Target, S-(2-succino)cysteine N-acetyltransferase from Bacillus subtilis: MKPRYRLAVERDAEQLLELTLRAYEPIRKLGIRFAAAHADLDLVLKNIRENACYVMEEDGRIIATITLRMPWGKQPGPYGVPHIWWFAVDPDTGKKGIGTKLLQWLEETILRDTLKVPFVSLGTADKHPWLIEMYERKGYVRSGEQDLGKGHITVYMKKQLRHDL

Starting nanobody (VHH): QVQLQESGGGLVQAGGSLRLSCTTSGFTFSYGVLSWFRQAPGEEREFVGAIFTSSGLADYADSVKGRFTISRDNAKNTFYLQMNSLKTEDTAVYYCAKYSGGKSARYVEGYAYWGQGTQVTVSS

Computed backbone of the complex, before any changes:
């Protein structure tokens, strides 16, 4: 079965909430207060309506999600480029590499080829050093920090997607 | 030094069309967010629309959707506002601006660099 990628619609909200809460269990145990880790249905619906919330489907089931927040949205990232948010993989699939496939698709198909942006950014947490290391292995570079009052220091990272600019 | 300069303003009858240009220099035009704002007398400066110069993807204020279009010509470091089906309430000074970040591109606080403005007057 080959996965499909699409934007979420509002009828996906309950499935997305359940996936999100399962995926963010380790984040909650670390005391990191990402908004998605404590999501409710209203927050999921707001994300679907206000941001570019993408889903990866396999066999009619949503198995992963990733969101882009745009510069002209209500909650832009810090660097004037699309900002990755709400990146979650269903831990119950038993499959490896799902997150890598989704991120690679987003970077190549959406960001590089469709939007043609030179960079993408994301935020993660100082209390989660293996997430930072994971993004570094994928070509993201630490670019700044901010205390947003969420029980950790937000670490901002960027990745260059086009070198011809 | 970043510079933006609007041109193409003027007097036009309601229902008519007008195209504004914004010529830029002093920064890399091929990527970033560039925007149009407008200000009627006694009003705050309001967002009209924004464009990613890299892709041409644009977003608009609800009041102008379907009537206004933003485009760009990267070879000329110029982007445009095509205004169709103009109404008297579109009368304003129109500004182009270069997005600086930190705040949403829909708000003036996201911009450090502005053109001098060009007057558009729509008569009935």
């Amino acid at each position: 079965m080959k996965p499909r990628y699409r934007l979420a619609v509002e009828r996906d909200a309950e499935q997305l909430l359940e996936l999100t809460l399962r995926a963010y269990e380790p984040i909650r145990k670390l005391g990191i207060r990402f908004a998605a880790a404590h999501a409710d249905l209203d927050l999921v619906l707001k994300n679907i309506r206000e941001n570019a919330c993408y889903v990866m489907e396999e066999d009619g089931r949503i198995i992963a999600t990733i969101t882009l927040r745009m510069p002209w949205g209500k909650q832009p990232g810090p660097y004037g480029v699309p900002h990755i948010w709400w990146f979650a993989v269903d831990p119950d699939t038993g499959k490896k590499g799902i997150g890598t496939k989704l991120l690679q698709w987003l970077e190549e198909t959406i960001l590089r080829d469709t939007l043609k942006v030179p960079f993408v950014s994301l935020g993660t947490a100082d209390k989660h050093p293996w997430l930072i290391e994971m993004y570094e292995r994928k070509g993201y570079v630490r670019s700044g920090e901010q205390d947003l009052g969420k029980g950790h220091i937000t670490v901002y990272m960027k990745k260059q997607l086009r070198h011809d600019l | 030094q970043v510079q933006l300069q609007e041109s193409g303003g003027g007097l036009v009858q309601a229902g008519g069309s007008l195209r504004l240009s914004c010529t830029t220099s002093g920064f890399t035009f091929s990527y970033g967010v560039l925007s149009w704002f407008r200000q009627a007398p006694g009003e705050e400066r309001e967002f009209v629309g924004a464009i990613f110069t890299s892709s041409g993807l644009a977003d608009y204020a609800d009041s102008v959707k379907g009537r206004f279009t933003i485009s760009r010509d990267n070879a000329k470091n110029t982007f445009y506002l095509q205004m169709n089906s103009l109404k008297t309430e579109d009368t304003a000074v129109y500004y182009c601006a270069k997005y600086s970040g930190g705040k949403s591109a829909r708000y003036v606080e996201g911009y450090a660099y502005w053109g001098q403005g060009t007057q558009v007057t729509v008569s009935s």

The site consists mostly of target loops, around Met70–Pro82 and Lys116–Pro118, together with the helical residue Leu115. It offers nonpolar side chains, including Pro71 and Trp72, beside backbone groups open to hydrogen bonding. The starting binder contacts it through all three CDRs. Numbering is sequential along each chain and follows no antibody scheme. All structures and binding effects are computed predictions rather than measurements.

## Trial 1: L57F

With L57F in CDR2, predicted affinity rises, and the variant becomes the parent sequence. Phe57 keeps the leucine's contacts with target Trp72 and Leu115 and also reaches Met70. Elsewhere, binder Ser55 meets target Lys116, while binder Asp59 and Ser104 gain hydrogen bonds to target Trp72 and the Pro71 backbone, respectively. A phenyl ring is compatible with this nonpolar patch, although the added packing need not be the cause of the gain.

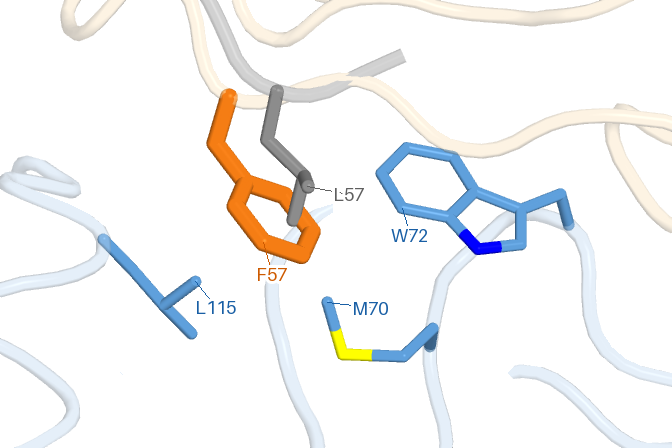
L57F is shown with the old side chain in gray, the new one in orange, and target Met70, Trp72 and Leu115 in blue. Throughout, dashed lines are the polar contacts of just the one model drawn; the text goes by what most predictions agree on, which may be fewer bonds.

## Trial 2: S104R

S104R, in CDR3, is far inferior by the score and is dropped. Ser104 hydrogen-bonds to the target backbone at Pro71 and Gly73 and lies against Pro76. With arginine, the binder cannot be placed reliably, perhaps because a long side chain has no room so near the loop.

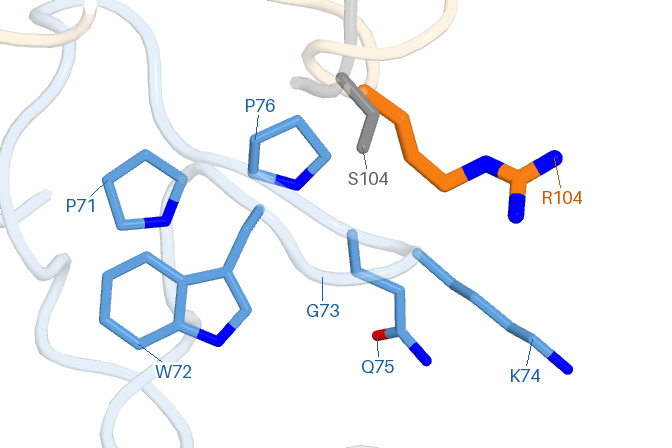
S104R is shown beside the target segment from Pro71 to Pro76.

## Trial 3: S104K

S104K makes predicted affinity fall sharply, so serine stays. The binding geometry is again uncertain. Lysine is slimmer than arginine, but probably still too long to reproduce serine's close bonds to the target backbone.

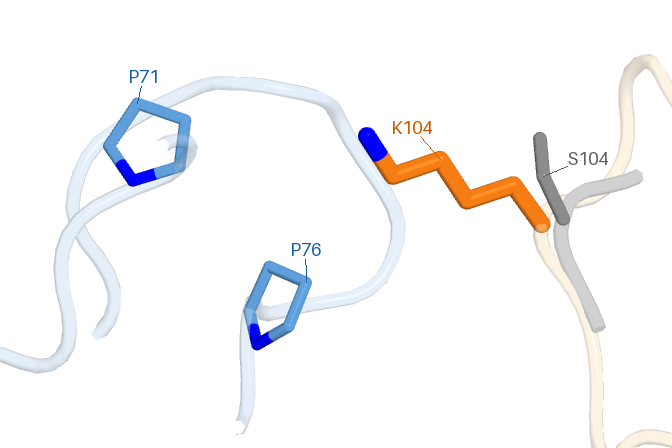
S104K is shown near target Pro71 and Pro76, with the old binder superimposed on the new pose.

## Trial 4: F57T

F57T leaves predicted affinity essentially unchanged, and the parent sequence keeps Phe57. Threonine touches target Leu115 but no longer Met70 or Trp72. Binder Val33 and Ala50 also lose their packing against target Trp72, and binder Asp59 loses its hydrogen bond to it. The contacts do not explain why these losses are tolerated, but an aromatic ring appears dispensable here.

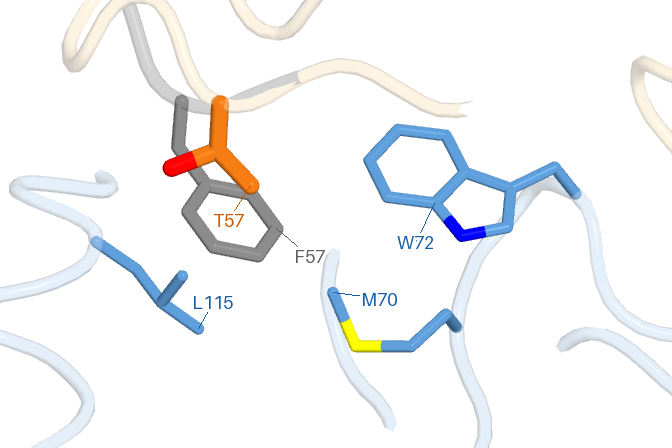
F57T is shown with target Met70, Trp72 and Leu115.

## Trial 5: F57W

The F57W variant is inferior by the score and is not kept. Tryptophan retains target Trp72 and Leu115 but misses Met70, and binder Val33 parts from target Pro71. The bulkier indole may be harder to seat in this patch.

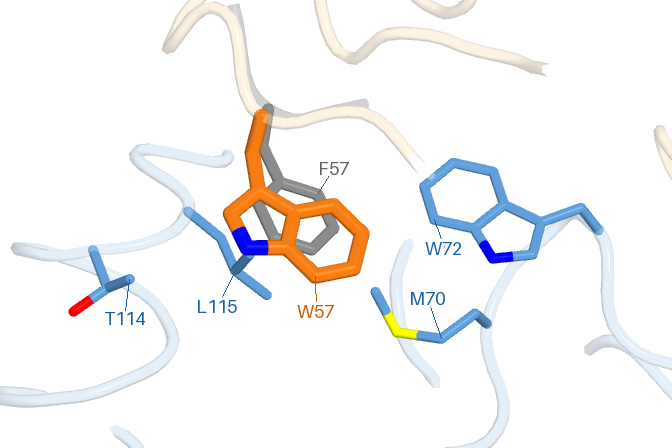
F57W is shown with target Met70, Trp72, Thr114 and Leu115.

## Trial 6: F52L

F52L, in CDR2, brings a large rise in predicted affinity and joins L57F in the parent sequence. Phe52 rests against target Met70, Pro71, Trp72, Pro82 and Val117, whereas Leu52 touches Trp72 and Leu115. Binder Tyr31 gains a hydrogen bond to the target Gly80 backbone and packing against Val81 and Val117, though binder Ser54 loses its bond to the target Lys116 backbone. The smaller hydrophobic residue may let the binder settle so that CDR1 engages more fully.

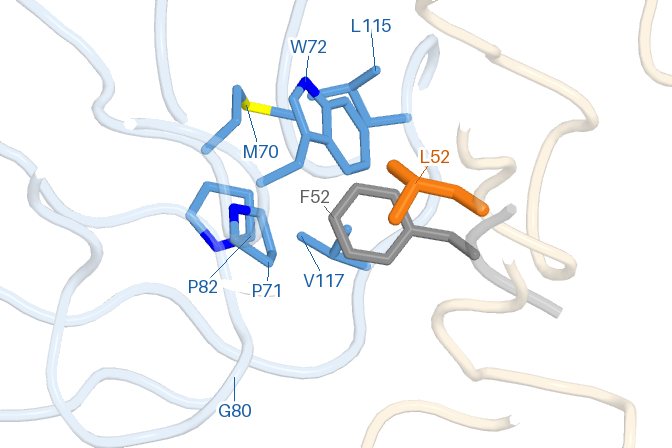
F52L is shown among target Met70, Pro71, Trp72, Gly80, Pro82, Leu115 and Val117.

## Trial 7: V108P

V108P, in CDR3, is about level with the parent sequence by the score and is not adopted. Neither valine nor proline contacts the target persistently. Binder Ser54 regains its bond to the target Lys116 backbone, while binder Ser104 and Arg106 lose theirs to the backbone of target Pro71 and Trp72, respectively. Arg106 instead leans on Trp72 and nears the like charge of target Lys74. These shifts may cancel out.

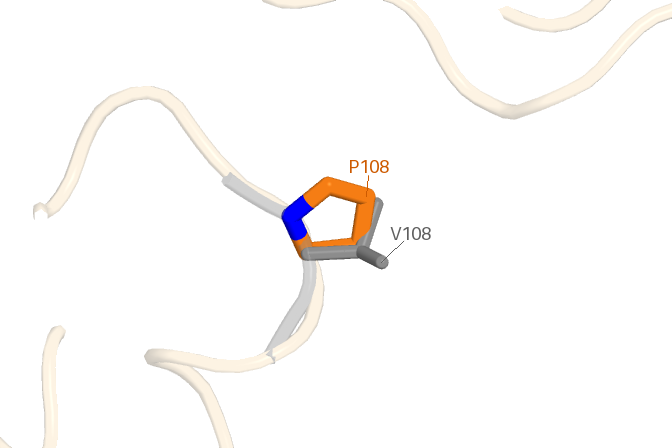
V108P is shown with no target residue near enough to draw.

## Trial 8: S54I

After S54I in CDR2, predicted affinity falls steeply, and the edit is discarded. Ser54 hydrogen-bonds to the backbone of target Leu115 and touches Lys116, while the variant yields no dependable model of the complex. Isoleucine removes the hydroxyl and adds branched bulk, either of which could disrupt this polar contact.

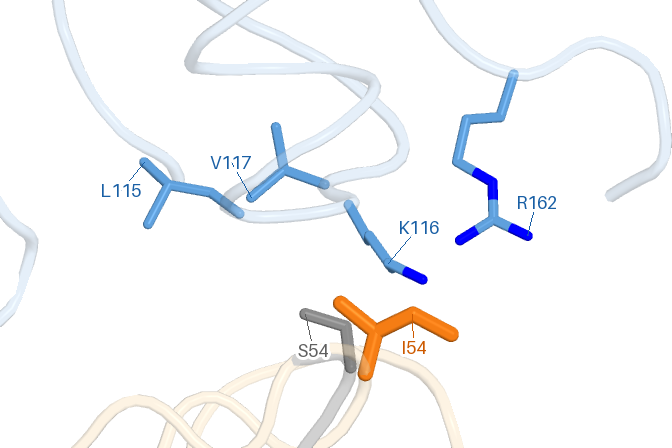
S54I is shown with target Leu115, Lys116, Val117 and Arg162.

## Trial 9: D59Y

By the score, the CDR2 edit D59Y is far inferior, so aspartate remains. Tyrosine still lies against target Trp72 but lacks the hydrogen bond, which the carboxylate probably accepts from the indole NH. Binder Tyr31 also leaves target Gly80, Val81 and Val117 for Leu165, and binder Tyr99 meets Gly80. Both the lost bond and this rearrangement may contribute.

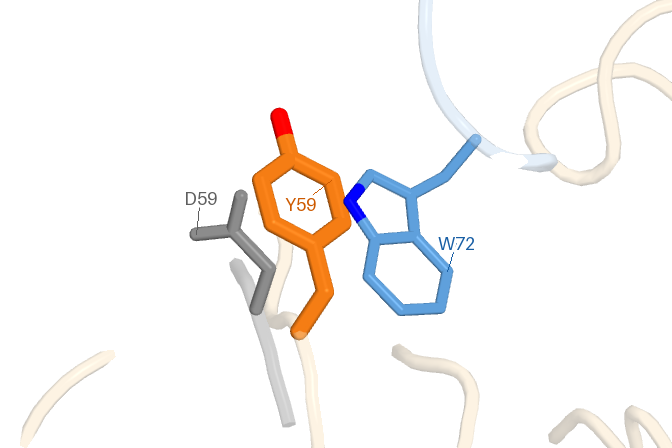
D59Y is shown beside target Trp72.

## Trial 10: F57M

With F57M, predicted affinity falls, and Phe57 is retained. Methionine keeps target Trp72 but loses Met70 and Leu115. Binder Ser55 and Asp59 give up hydrogen bonds to the target Leu115 backbone and Trp72, respectively, and binder Val33 separates from Trp72. New packing by binder Tyr99 and Arg106 apparently fails to compensate. A flexible chain may support its neighbors less well, though F57T shows that lost contacts here need not be costly.

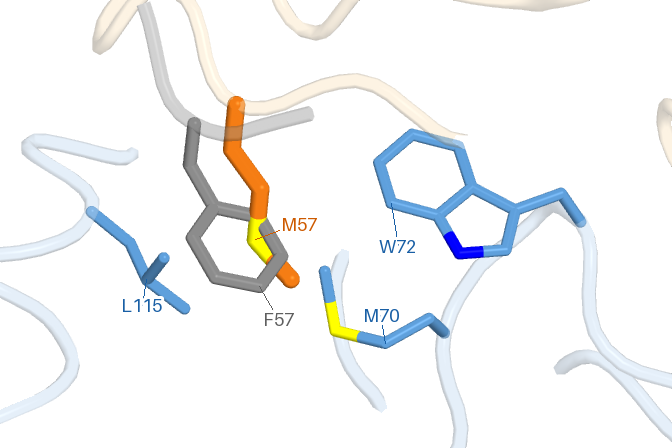
F57M is shown with target Met70, Trp72 and Leu115.

## Trial 11: S55V

S55V, in CDR2, proves far inferior by the score and is set aside. Ser55 sits against target Leu115 and hydrogen-bonds to its backbone. Valine's side chain cannot make that bond, a plausible cause, but the modelled complex is too uncertain to assign new contacts.

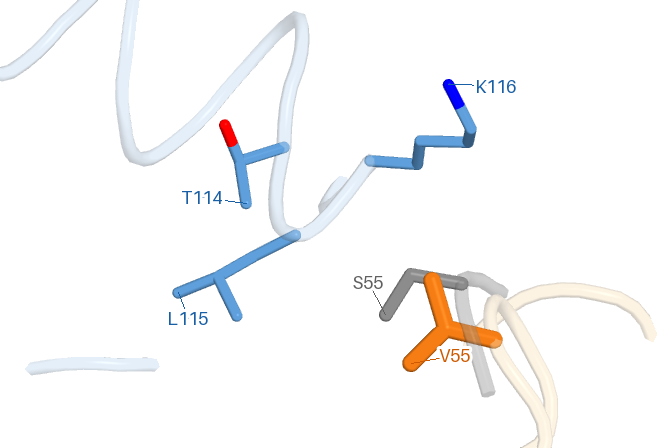
S55V is shown with target Thr114, Leu115 and Lys116.

## Trial 12: S104F

S104F produces a large fall in predicted affinity and is rejected. In the current parent sequence, Ser104 bonds to the backbone of target Pro71, Trp72 and Gly73 and touches Pro76. No trustworthy placement emerges with phenylalanine, whose ring cannot replace those bonds and probably crowds the loop.

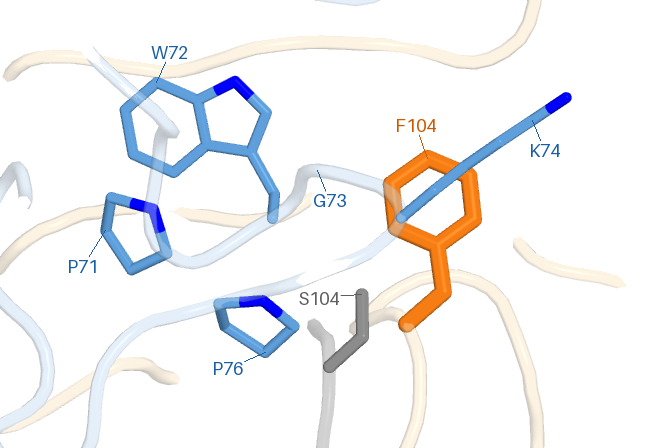
S104F is shown with target Pro71, Trp72, Gly73, Lys74 and Pro76.

## Trial 13: F29S

F29S, in CDR1, is superior by the score and enters the parent sequence. Neither residue has a lasting contact with the target, and the contact gained lies elsewhere, between binder Arg106 and target Trp72. An effect on CDR1 conformation is possible, but the contacts do not establish a cause.

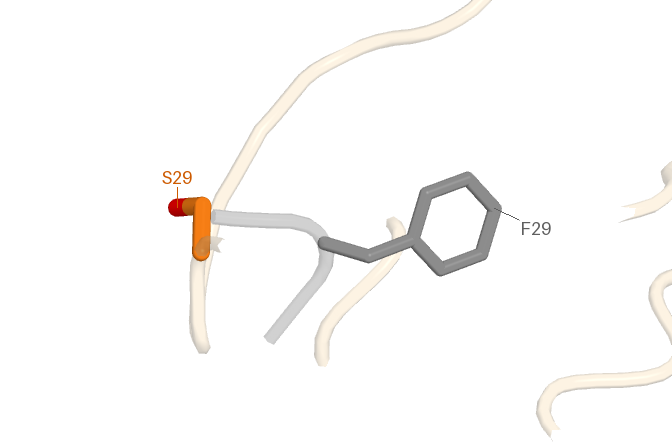
F29S is shown with no target residue within drawing range.

## Trial 14: Y107K

With Y107K in CDR3, predicted affinity falls greatly, so tyrosine stays. Tyr107 only grazes target Lys74, and Lys107 holds no stable contact, while binder Phe57 regains target Met70. These small changes do not account for the outcome. Added positive charge near Lys74, or loss of a ring that supports CDR3, could be responsible.

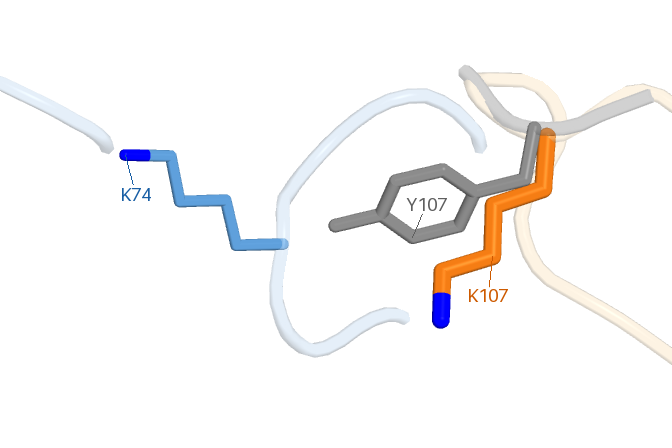
Y107K is shown beside target Lys74.

## Trial 15: S104N

S104N is far inferior by the score, and the parent sequence stands. Asparagine keeps the bond to the target Gly73 backbone and the contact with Pro76, but loses the bond to Pro71. Binder Phe57 and Tyr99 gain packing against target Met70 and Gly80, respectively. Even a modestly larger polar residue seems unable to match serine's fit.

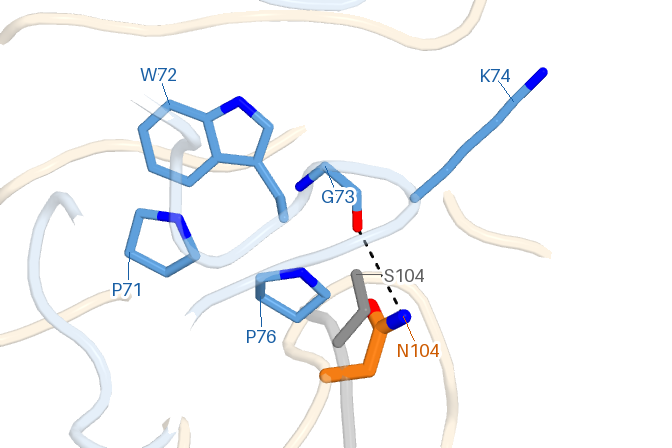
S104N is shown with target Pro71, Trp72, Gly73, Lys74 and Pro76.

## Final design and target preferences

The best design carries L57F, F52L and F29S. It is far superior to the start by the score, and its interface is predicted with confidence.

Final sequence: QVQLQESGGGLVQAGGSLRLSCTTSGFTSSYGVLSWFRQAPGEEREFVGAILTSSGFADYADSVKGRFTISRDNAKNTFYLQMNSLKTEDTAVYYCAKYSGGKSARYVEGYAYWGQGTQVTVSS

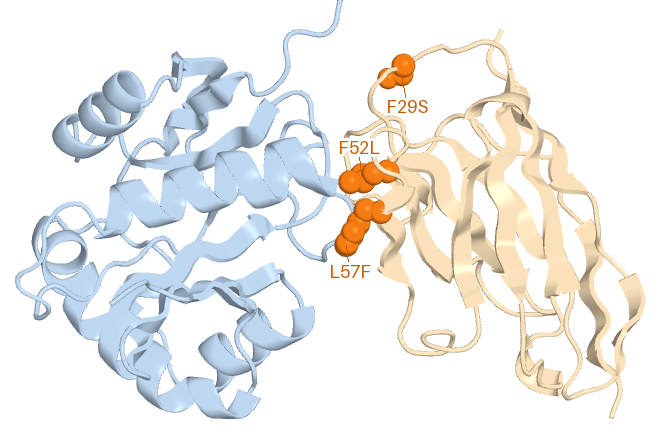
The whole final complex is shown with the target in pale blue, the binder in pale orange, and the side chains changed by F29S, F52L and L57F as orange spheres.

The predictions favor a binder that surrounds target Trp72, covers Leu115 and hydrogen-bonds to the nearby backbone. Binder Val33, Phe47, Ala50, Leu52, Phe57 and Ala105 supply the nonpolar surface around Trp72, and binder Asp59 adds a hydrogen bond that tyrosine does not reproduce. Leucine is preferred to phenylalanine at binder position 52, possibly because it lets Tyr31 engage target Gly80, Val81 and Val117. Binder position 57 follows no simple size rule: phenylalanine and threonine fare similarly, while leucine, methionine and tryptophan trail phenylalanine.

Binder positions 54, 55 and 104 favor serine, whose small side chain can bond closely to the target backbone, and binder Ala105 and Arg106 add bonds to the backbone of target Pro71 and Trp72. The predictions argue against branched hydrophobic residues at binder positions 54 and 55, larger residues at 104 whether charged, polar or aromatic, and lysine in place of Tyr107.